The surface this nanobody covers runs across a strand, loops and short helices of its target, a probable molybdenum cofactor guanylyltransferase from Acidobacteriota. It mixes nonpolar patches, exposed backbone and charged side chains.

Target sequence: MSCAGFVLVGGRSSRMGRNKARLPYRGATLLEHIASQVRQAAGSIWLVGPPEDYRDLPYPIIPDLYPDSGPAAGIHAALAAGLAEWNLVAACDMPGLTGAFLAQLLAQARRAAGRGLVPVGPDGRLQPLCAVYHRACLPDFERALAEGRTKLIRLAAELNLPRWPVAEGSWFENLNRPVEWELIAAR

Starting nanobody: QVQLVESGGGLVQPGGSLRLSCAASGFTSRINPMGWYRQAPGKQRELVARFDSDGYTTYADSVKGRFTISGDNAKNTVYLQMNSLKPEDTAVYYCNAMQLTLERRPTLGIYWGQGTQVTVSS

Predicted structure:
């Protein structure tokens, strides 16, 4: 039973004029930090996104097959690549994620032996951008994207994957207070 | 560079069968996965079936039980046996293959054949 780790990098914010993945974080970039945590958990690391934007980095890159279709297309590309049975997927904008937490998520997914595992924080929200997907999810993502249904939170609910309740929501806090937002507002 | 050569398309009556094949050549490393997509007029391309190098297969719900994908990893060839064909199976069928490049920085190459027409008509 093989595992692979993926960081989604296709969701750049055009509002800020900067790529969140490139923001400084703990002596490196946010992307490099999250990539290291995912690699620790899954034993491998792949970026999913536009290869041209990341050719300067030493990570293997998987392009989206459904361009301009949001983060669901990133998860789809990870599954379509056919690299592993169990696929750990993380967005790059959750700086609180750790290798230990992600390893626990991956282990729980494999023990449950379903089609994946999606964390649910204390607020009841699904976390499909920090989740494990079994390769058996590929047909569902293919059908949704081919039909133009790109809303990930809706697709995640329809997949009805096993849910993993976690006691703290801090793992999933996005970088919602970036300096760029405050700079744009202060202008 | 990778080339994908498809064969086996054609015109068939409803309930009939066709066998598609796709052979990959020109690769520099292992090709995995291989599979079939289809595109009907006015629709987006959709997955039909996929064959992973460990033998795992994936099917669209619309073709399960009627279509069988198989592969010969030694020849980088994938086959699609299509039975009990319906008019709604009419489409251009595209072979798809992926290859991890092992050059300076690994990238997943995504390759498509030119397509073969399958027409199911009474």
């Amino acid at each position: 039973m093989s595992c692979a780790g993926f960081v989604l990098v296709g969701g750049r914010s055009s509002r800020m004029g900067r790529n969140k993945a490139r923001l400084p974080y703990r002596g490196a970039t946010l992307l490099e930090h999250i990539a290291s945590q995912v690699r620790q958990a899954a034993g491998s690391i792949w970026l999913v996104g536009p290869p041209e934007d990341y050719r300067d980095l030493p990570y293997p890159i998987i392009p989206d097959l459904y361009p301009d279709s949001g983060p669901a297309a990133g998860i789809h590309a990870a599954l379509a690549a056919g690299l592993a049975e169990w696929n750990l997927v993380a967005a790059c904008d959750m700086p609180g994620l750790t290798g230990a937490f992600l390893a626990q998520l991956l282990a729980q997914a494999r023990r449950a032996a379903g089609r994946g595992l999606v964390p649910v924080g204390p607020d009841g929200r699904l976390q499909p951008l920090c989740a494990v997907y079994h390769r058996a999810c590929l047909p569902d993502f293919e059908r949704a994207l081919a039909e133009g249904r790109t809303k990930l939170i809706r697709l995640a609910a329809e997949l009805n994957l096993p849910r993993w309740p976690v006691a703290e929501g801090s793992w999933f806090e996005n970088l919602n207070r970036p300096v760029e937002w405050e700079l744009i507002a202060a202008r | 560079q990778v080339q994908l050569v498809e064969s086996g398309g054609g015109l068939v009556q409803p309930g009939g069968s066709l066998r598609l094949s796709c052979a990959a050549s020109g690769f520099t490393s292992r090709i995995n996965p291989m599979g079939w997509y289809r595109q009907a007029p006015g629709k987006q391309r959709e997955l039909v079936a996929r064959f992973d190098s460990d033998g795992y297969t994936t099917y669209a719900d619309s073709v399960k039980g009627r279509f069988t994908i198989s592969g010969d990893n030694a020849k980088n060839t994938v086959y699609l046996q299509m039975n009990s064909l319906k008019p709604e199976d009419t489409a251009v069928y595209y072979c798809n293959a992926m290859q991890l490049t092992l050059e300076r920085r690994p990238t997943l190459g995504i390759y498509w054949g030119q397509g073969t027409q399958v027409t199911v008509s009474s």

Structures and outcomes here all come from a prediction model, with no assay behind them. Numbering runs sequentially along each chain rather than by an antibody scheme. Every mutation is in the binder, and each step is compared with the parent sequence, the best design up to that point.

Q: Binder R50, in CDR2, hydrogen-bonds to the backbone of target L79 and A80 and rests against A80 and L138. P106, in CDR3, lies on target P60 and pairs backbones with I61. What does R50Y + P106M do?

A: Predicted affinity is far lower. The model cannot place the binder reliably, so there are no new contacts to read, and this step alone cannot separate the two mutations.

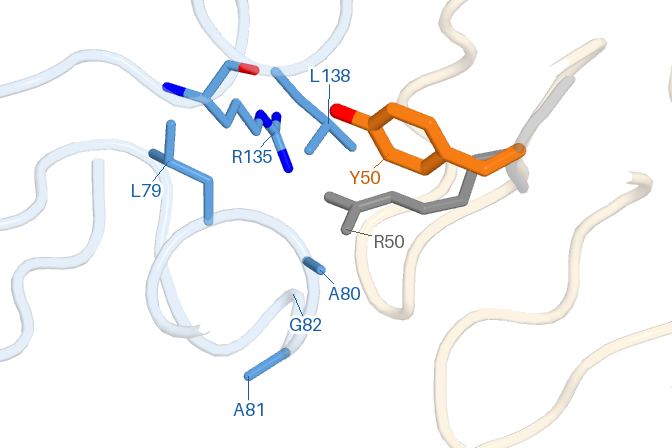
R50Y near target L79, A80 and L138, with the variant laid onto the parent's pose, the old side chain gray, the new one orange and target residues blue. Throughout, dashed lines are the polar contacts of just the one model drawn; the text follows the consensus of the predictions, so the two can differ.

Q: Binder P33, in CDR1, sits against target A81 and G82. How does P33F fare?

A: The variant is much less likely to bind, by the model, and has no dependable pose. Proline is compact and stiffens its loop, so a phenyl ring may be too large here, or the loop may lose its shape.

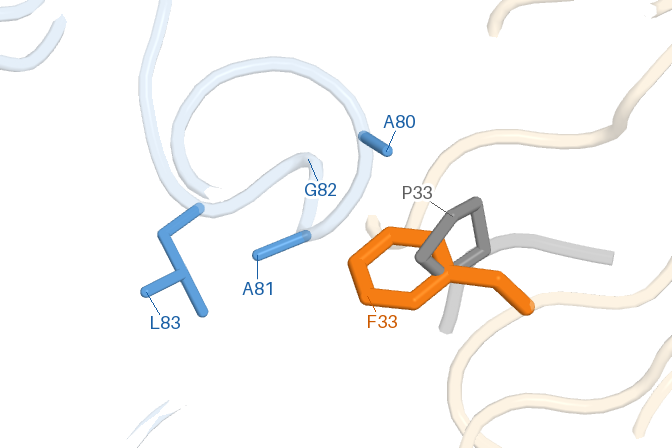
P33F beside target A80, A81, G82 and L83.

Q: In CDR2, D54 forms a salt bridge with target R135, and Y56 leans on the same arginine. What follows from D54Q + Y56W?

A: Predicted affinity is lower. Q54 hydrogen-bonds to R135, and W56 spreads over target H134, R135 and A136. Binder P33 loses target G82, and R50 loses its bond to target L79. The larger ring may nudge the binder aside, or the neutral amide may be a weaker partner for arginine.

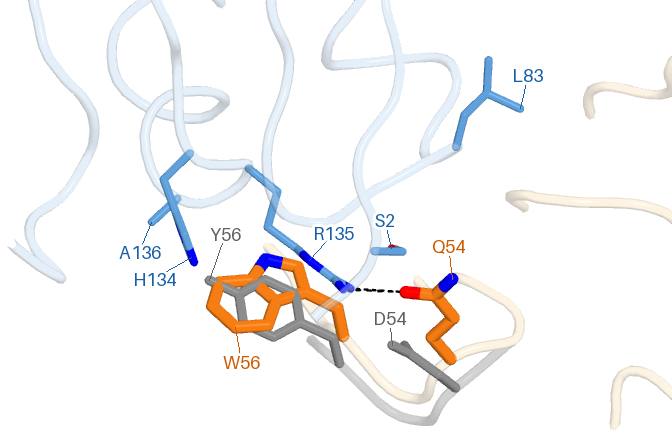
D54Q + Y56W with target H134, R135 and A136.

Q: Binder R50 bonds to the backbone of target L79 and A80 and also touches L138. What happens with R50L?

A: By the model, binding becomes far less likely, and no trustworthy pose emerges. Leucine keeps some nonpolar surface but cannot donate side-chain hydrogen bonds, which suggests that arginine's polar tip matters.

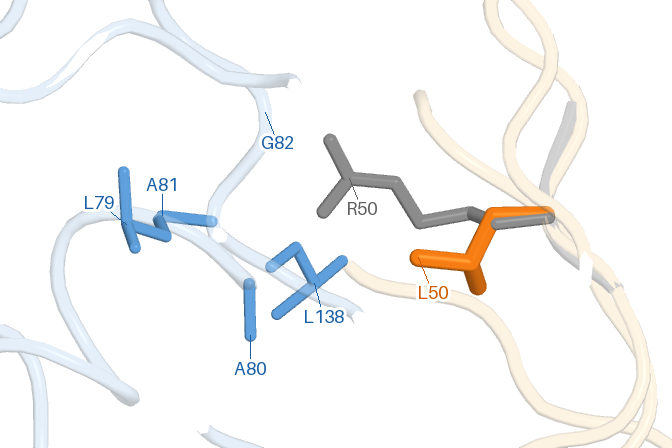
R50L near target L79, A80 and L138, with the variant laid onto the parent's pose.

Q: What about R50Y alone, replacing the same contacts with target L79, A80 and L138?

A: Predicted affinity falls a long way, again with the pose unresolved. This mutation is therefore enough to account for the first step. Tyrosine's hydroxyl can donate a hydrogen bond, but its rigid, uncharged side chain apparently cannot stand in for arginine.

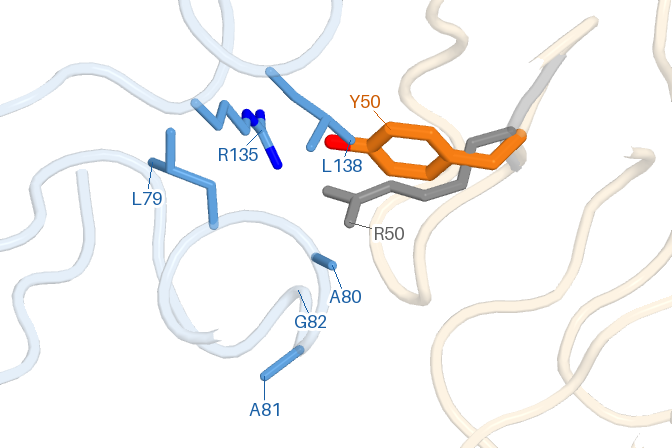
R50Y near target A80, R135 and L138, with the variant laid onto the parent's pose.

Q: In CDR3, P106 and L108 both pair backbones with target I61. P106 also covers target P60, L108 touches I62 and A81, and I110 touches P63 and L65. How does P106L + L108K + I110L compare?

A: It is less likely to bind, by the model. L106 touches I61, L110 keeps only L65, and K108 finds no lasting partner. Binder M98, L100 and L102 pick up contacts, but the backbone pairing is gone. Lysine on a nonpolar patch is a plausible cause, though it is not isolated.

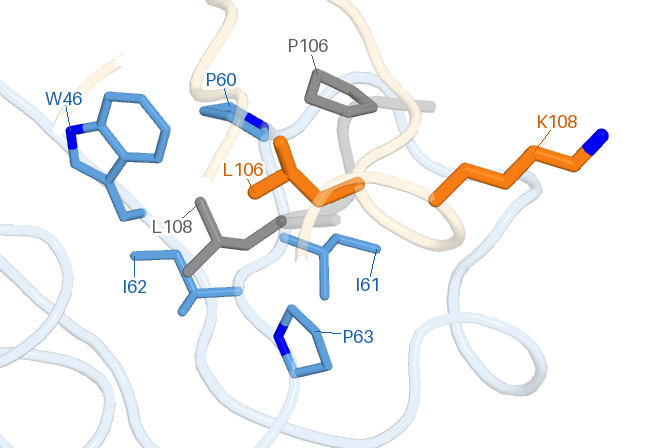
P106L + L108K near target P60, I61 and I62, with the old binder laid onto the new pose.

Q: Binder Y56 rests on target R135, while L108 bonds to target I61 and nestles against I62 and A81. What comes of Y56R + L108S?

A: Predicted affinity drops. The pose shifts, and R56 forms a salt bridge with target E85 but sits close to the like-charged R135. S108 bonds to the I61 backbone without leucine's packing, while binder N32 and R50 lose bonds to target G82 and L79. Repulsion and lost nonpolar contact could both contribute.

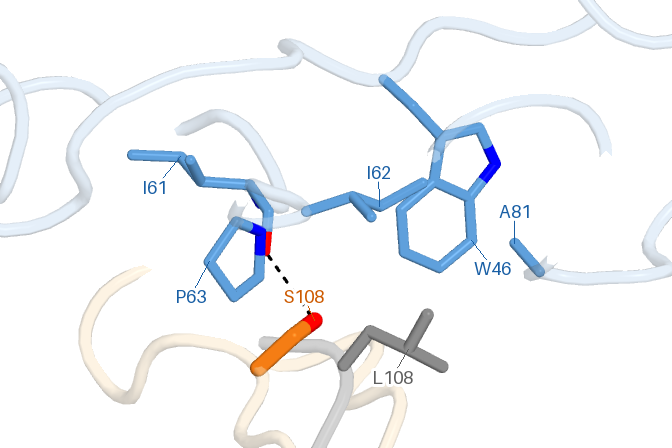
L108S with target I61, I62 and A81.

Q: Binder R50 holds the backbone of target L79 and A80, and L108 lies along target I61, I62 and A81. What is the effect of R50W + L108M?

A: The model rates binding far less likely and settles on no clear pose. The result resembles the other R50 replacements, so it says little about methionine at 108.

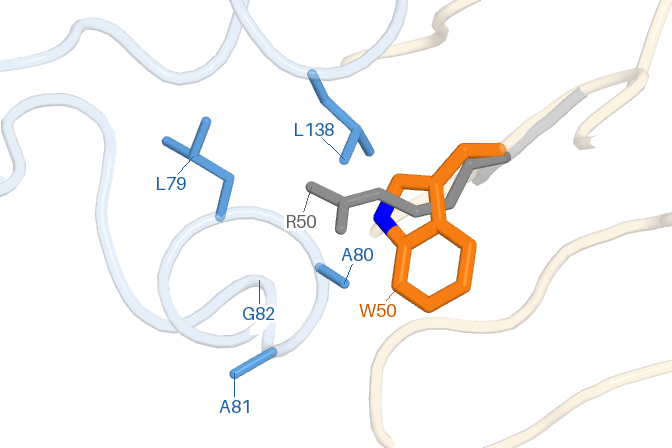
R50W near target L79, A80 and L138, with the variant laid onto the parent's pose.

Q: T58, in CDR2, touches target P139. R105, in CDR3, lies against target R55 and bonds to its backbone. Where does T58I + R105Q lead?

A: Predicted affinity is higher, and this becomes the parent sequence. I58 covers target L138 as well as P139. Q105 bonds to the backbone of target Y54 and L57 and touches R55 and I61. Isoleucine suits a nonpolar helix face, and glutamine removes a positive charge beside R55, so either mutation or both may be responsible.

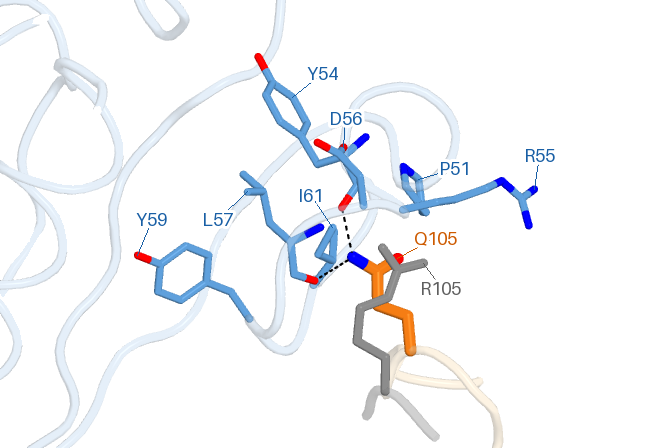
R105Q among target Y54, R55, L57 and I61.

Q: Binder P106 lies on target P60 and pairs backbones with I61. What does P106M do by itself?

A: Predicted affinity is about the same, so the parent sequence keeps proline. M106 preserves both interactions and reaches target W46, while binder Q105 loses its bond to target L57. Gain and loss may cancel, and the pairing evidently does not require proline.

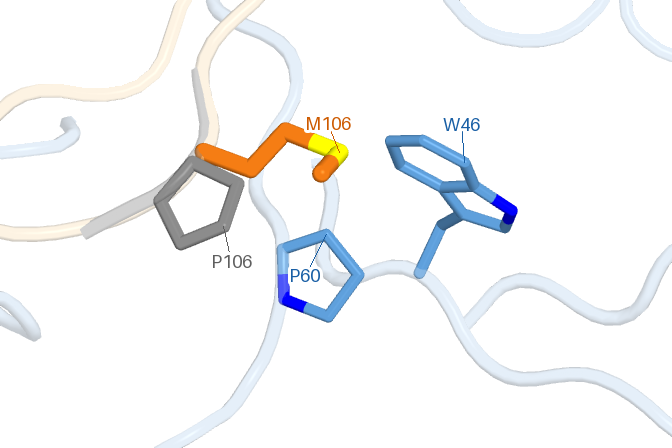
P106M with target W46 and P60.

Q: L100, in CDR3, touches target W46. How does L100F turn out?

A: The variant is more likely to bind, by the model, and is carried forward. F100 keeps W46 and adds target P60, I62 and L83. With only one mutation the credit is clear, and the broader ring probably fills this nonpolar patch more fully.

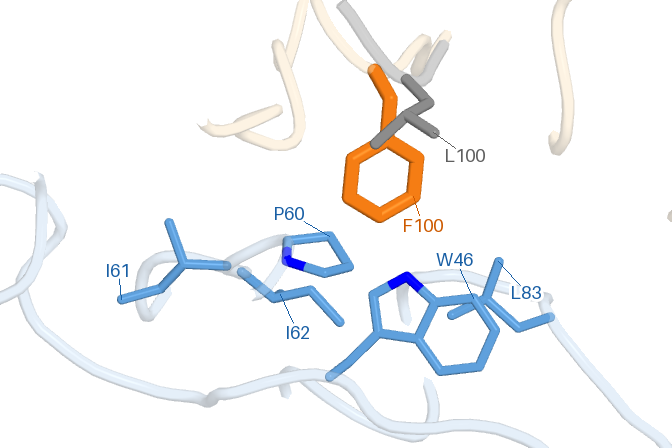
L100F among target W46, P60, I62 and L83.

Q: Binder I58 covers target L138 and P139. Q105 touches target R55 and now bonds to the backbone of Y54, L57 and Y59, while L108 contacts target I61, I62 and A81. What about I58V + Q105M + L108F?

A: Predicted affinity goes down. V58 keeps its partners, but M105 merely touches target R55 and D56. F108 still meets I62 and A81, yet both it and binder P106 lose the pairing with I61, and F100 loses target I62 and L83. Missing hydrogen bonds and crowding between the rings are possible reasons.

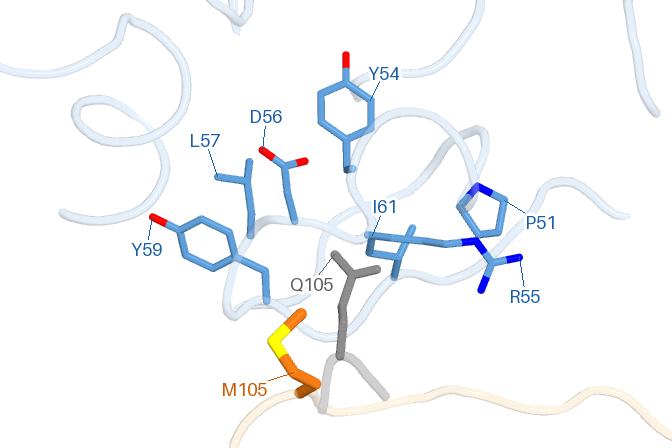
Q105M with target Y54, R55, D56, L57 and Y59.

Q: Binder R50 contacts target L79, A80 and L138, Y56 leans on target R135, and Q105 bonds to the backbone of target Y54, L57 and Y59. What results from R50I + Y56W + Q105E?

A: Binding is much less likely, by the model, and the binder's placement is uncertain. Losing R50 could explain this alone. Glutamate also lacks glutamine's donor group for backbone carbonyls, but its effect cannot be separated.

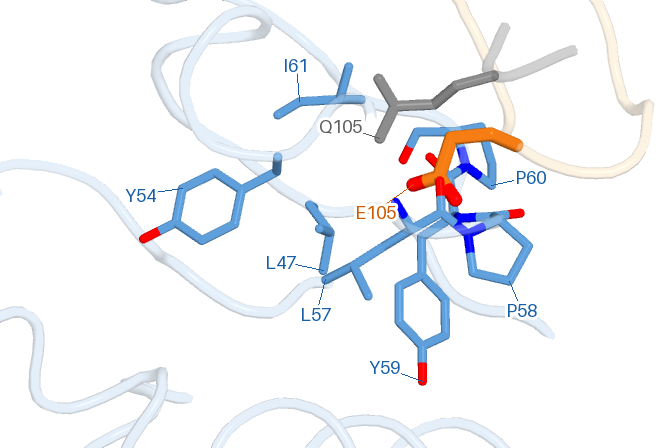
Q105E near target Y54, L57 and Y59, with the variant laid onto the parent's pose.

Q: D52, in CDR2, forms a salt bridge with target R135. In CDR3, E103 has no regular partner and T107 touches target P51 and I61. How does D52V + E103G + T107V fare?

A: Predicted affinity rises, making this the parent sequence. V52 only grazes target G82 and R135, G103 stays free, and V107 rests on P51. Binder Q105 gains packing on target L57 but loses its bond to Y59, and R50 loses its bond to target L79. These contacts do not explain the gain, though they show that the D52 salt bridge can be spared in this combination.

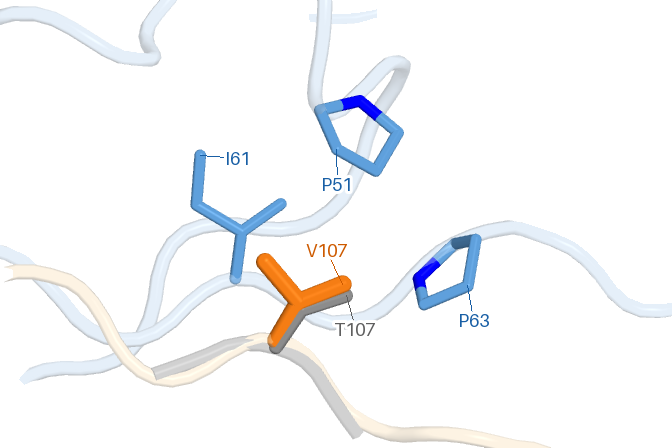
T107V with target P51, I61 and P63.

Q: Binder R50 now bonds to the backbone of target A80 and forms a salt bridge with E142. Y56 rests on target R135, and L108 contacts target I61, I62 and A81. What happens with R50N + Y56L + L108R?

A: Predicted affinity is far lower, with no credible pose. Asparagine is polar but probably too short to replace arginine, and it has no charge for E142. Arginine at 108 may also suit its nonpolar surroundings poorly.

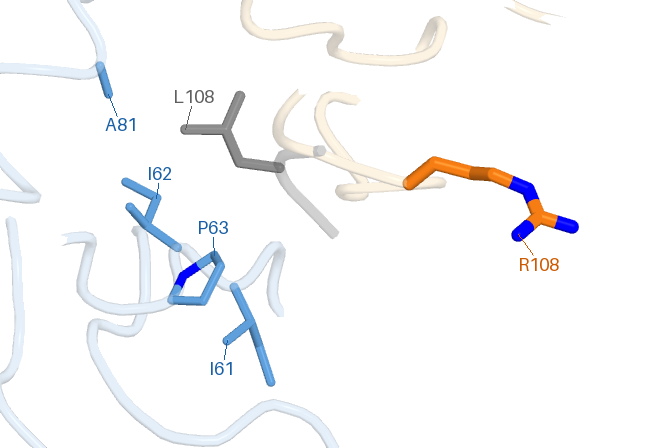
L108R near target I61, I62 and A81, with the variant laid onto the parent's pose.

Q: I110, in CDR3, touches target L65. What does I110D do?

A: It makes binding far less likely, by the model. D110 still meets L65 and binder V52 now packs against target G82, but N32 loses its bond to G82 and Q105 its packing on target L57. The likely cost is pressing a carboxylate, which favors water, against a leucine.

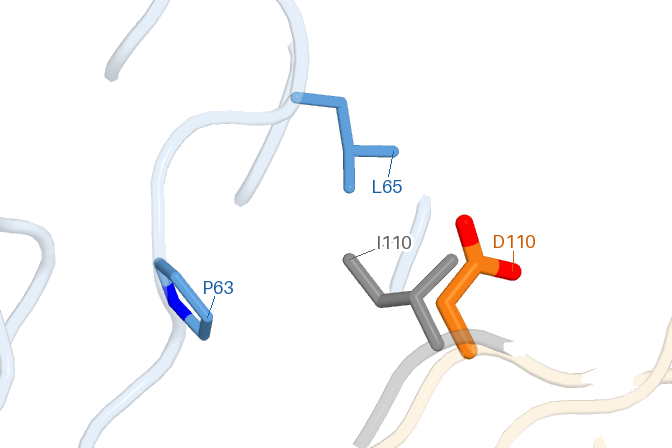
I110D with target P63 and L65.

The best design carries D52V + T58I + L100F + E103G + R105Q + T107V. Its predicted affinity is far higher than the starting nanobody's, and its interface is modelled with confidence.

Final sequence: QVQLVESGGGLVQPGGSLRLSCAASGFTSRINPMGWYRQAPGKQRELVARFVSDGYTIYADSVKGRFTISGDNAKNTVYLQMNSLKPEDTAVYYCNAMQFTLGRQPVLGIYWGQGTQVTVSS

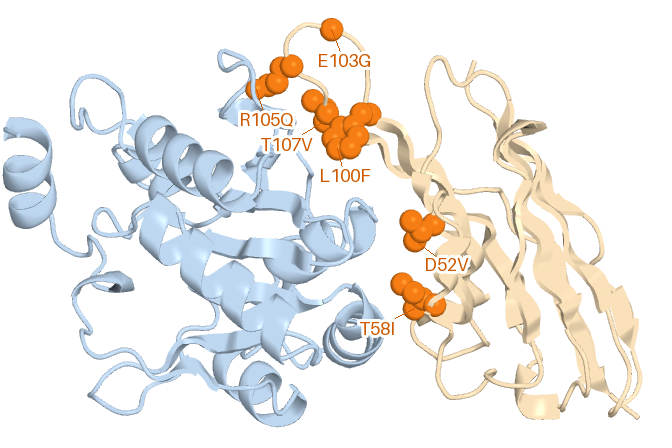
The whole final complex, with the target pale blue, the binder pale orange and side chains that differ from the start as orange spheres.

The predictions favor arginine at binder position 50, serving the backbone of target A80 and the charge of E142. Every variant without it loses a reliable pose. They also favor compact P33 against target A81, beside N32's bond to target G82.

In CDR3, they favor phenylalanine at 100 against target W46, I62 and L83, and a nonpolar side chain at 110 against L65. Binder positions 106 and 108 should keep their backbone pairing with target I61. Proline or methionine serves at 106, and leucine is the safest choice at 108, although it is never changed alone.

With less certainty, they favor isoleucine at 58 over target L138 and P139, glutamine at 105 for the backbone around target L57, and keeping D54 and Y56 on target R135. The things to avoid are a bulky ring at 33, charge against the nonpolar patches, and added bulk that comes at the expense of backbone hydrogen bonds.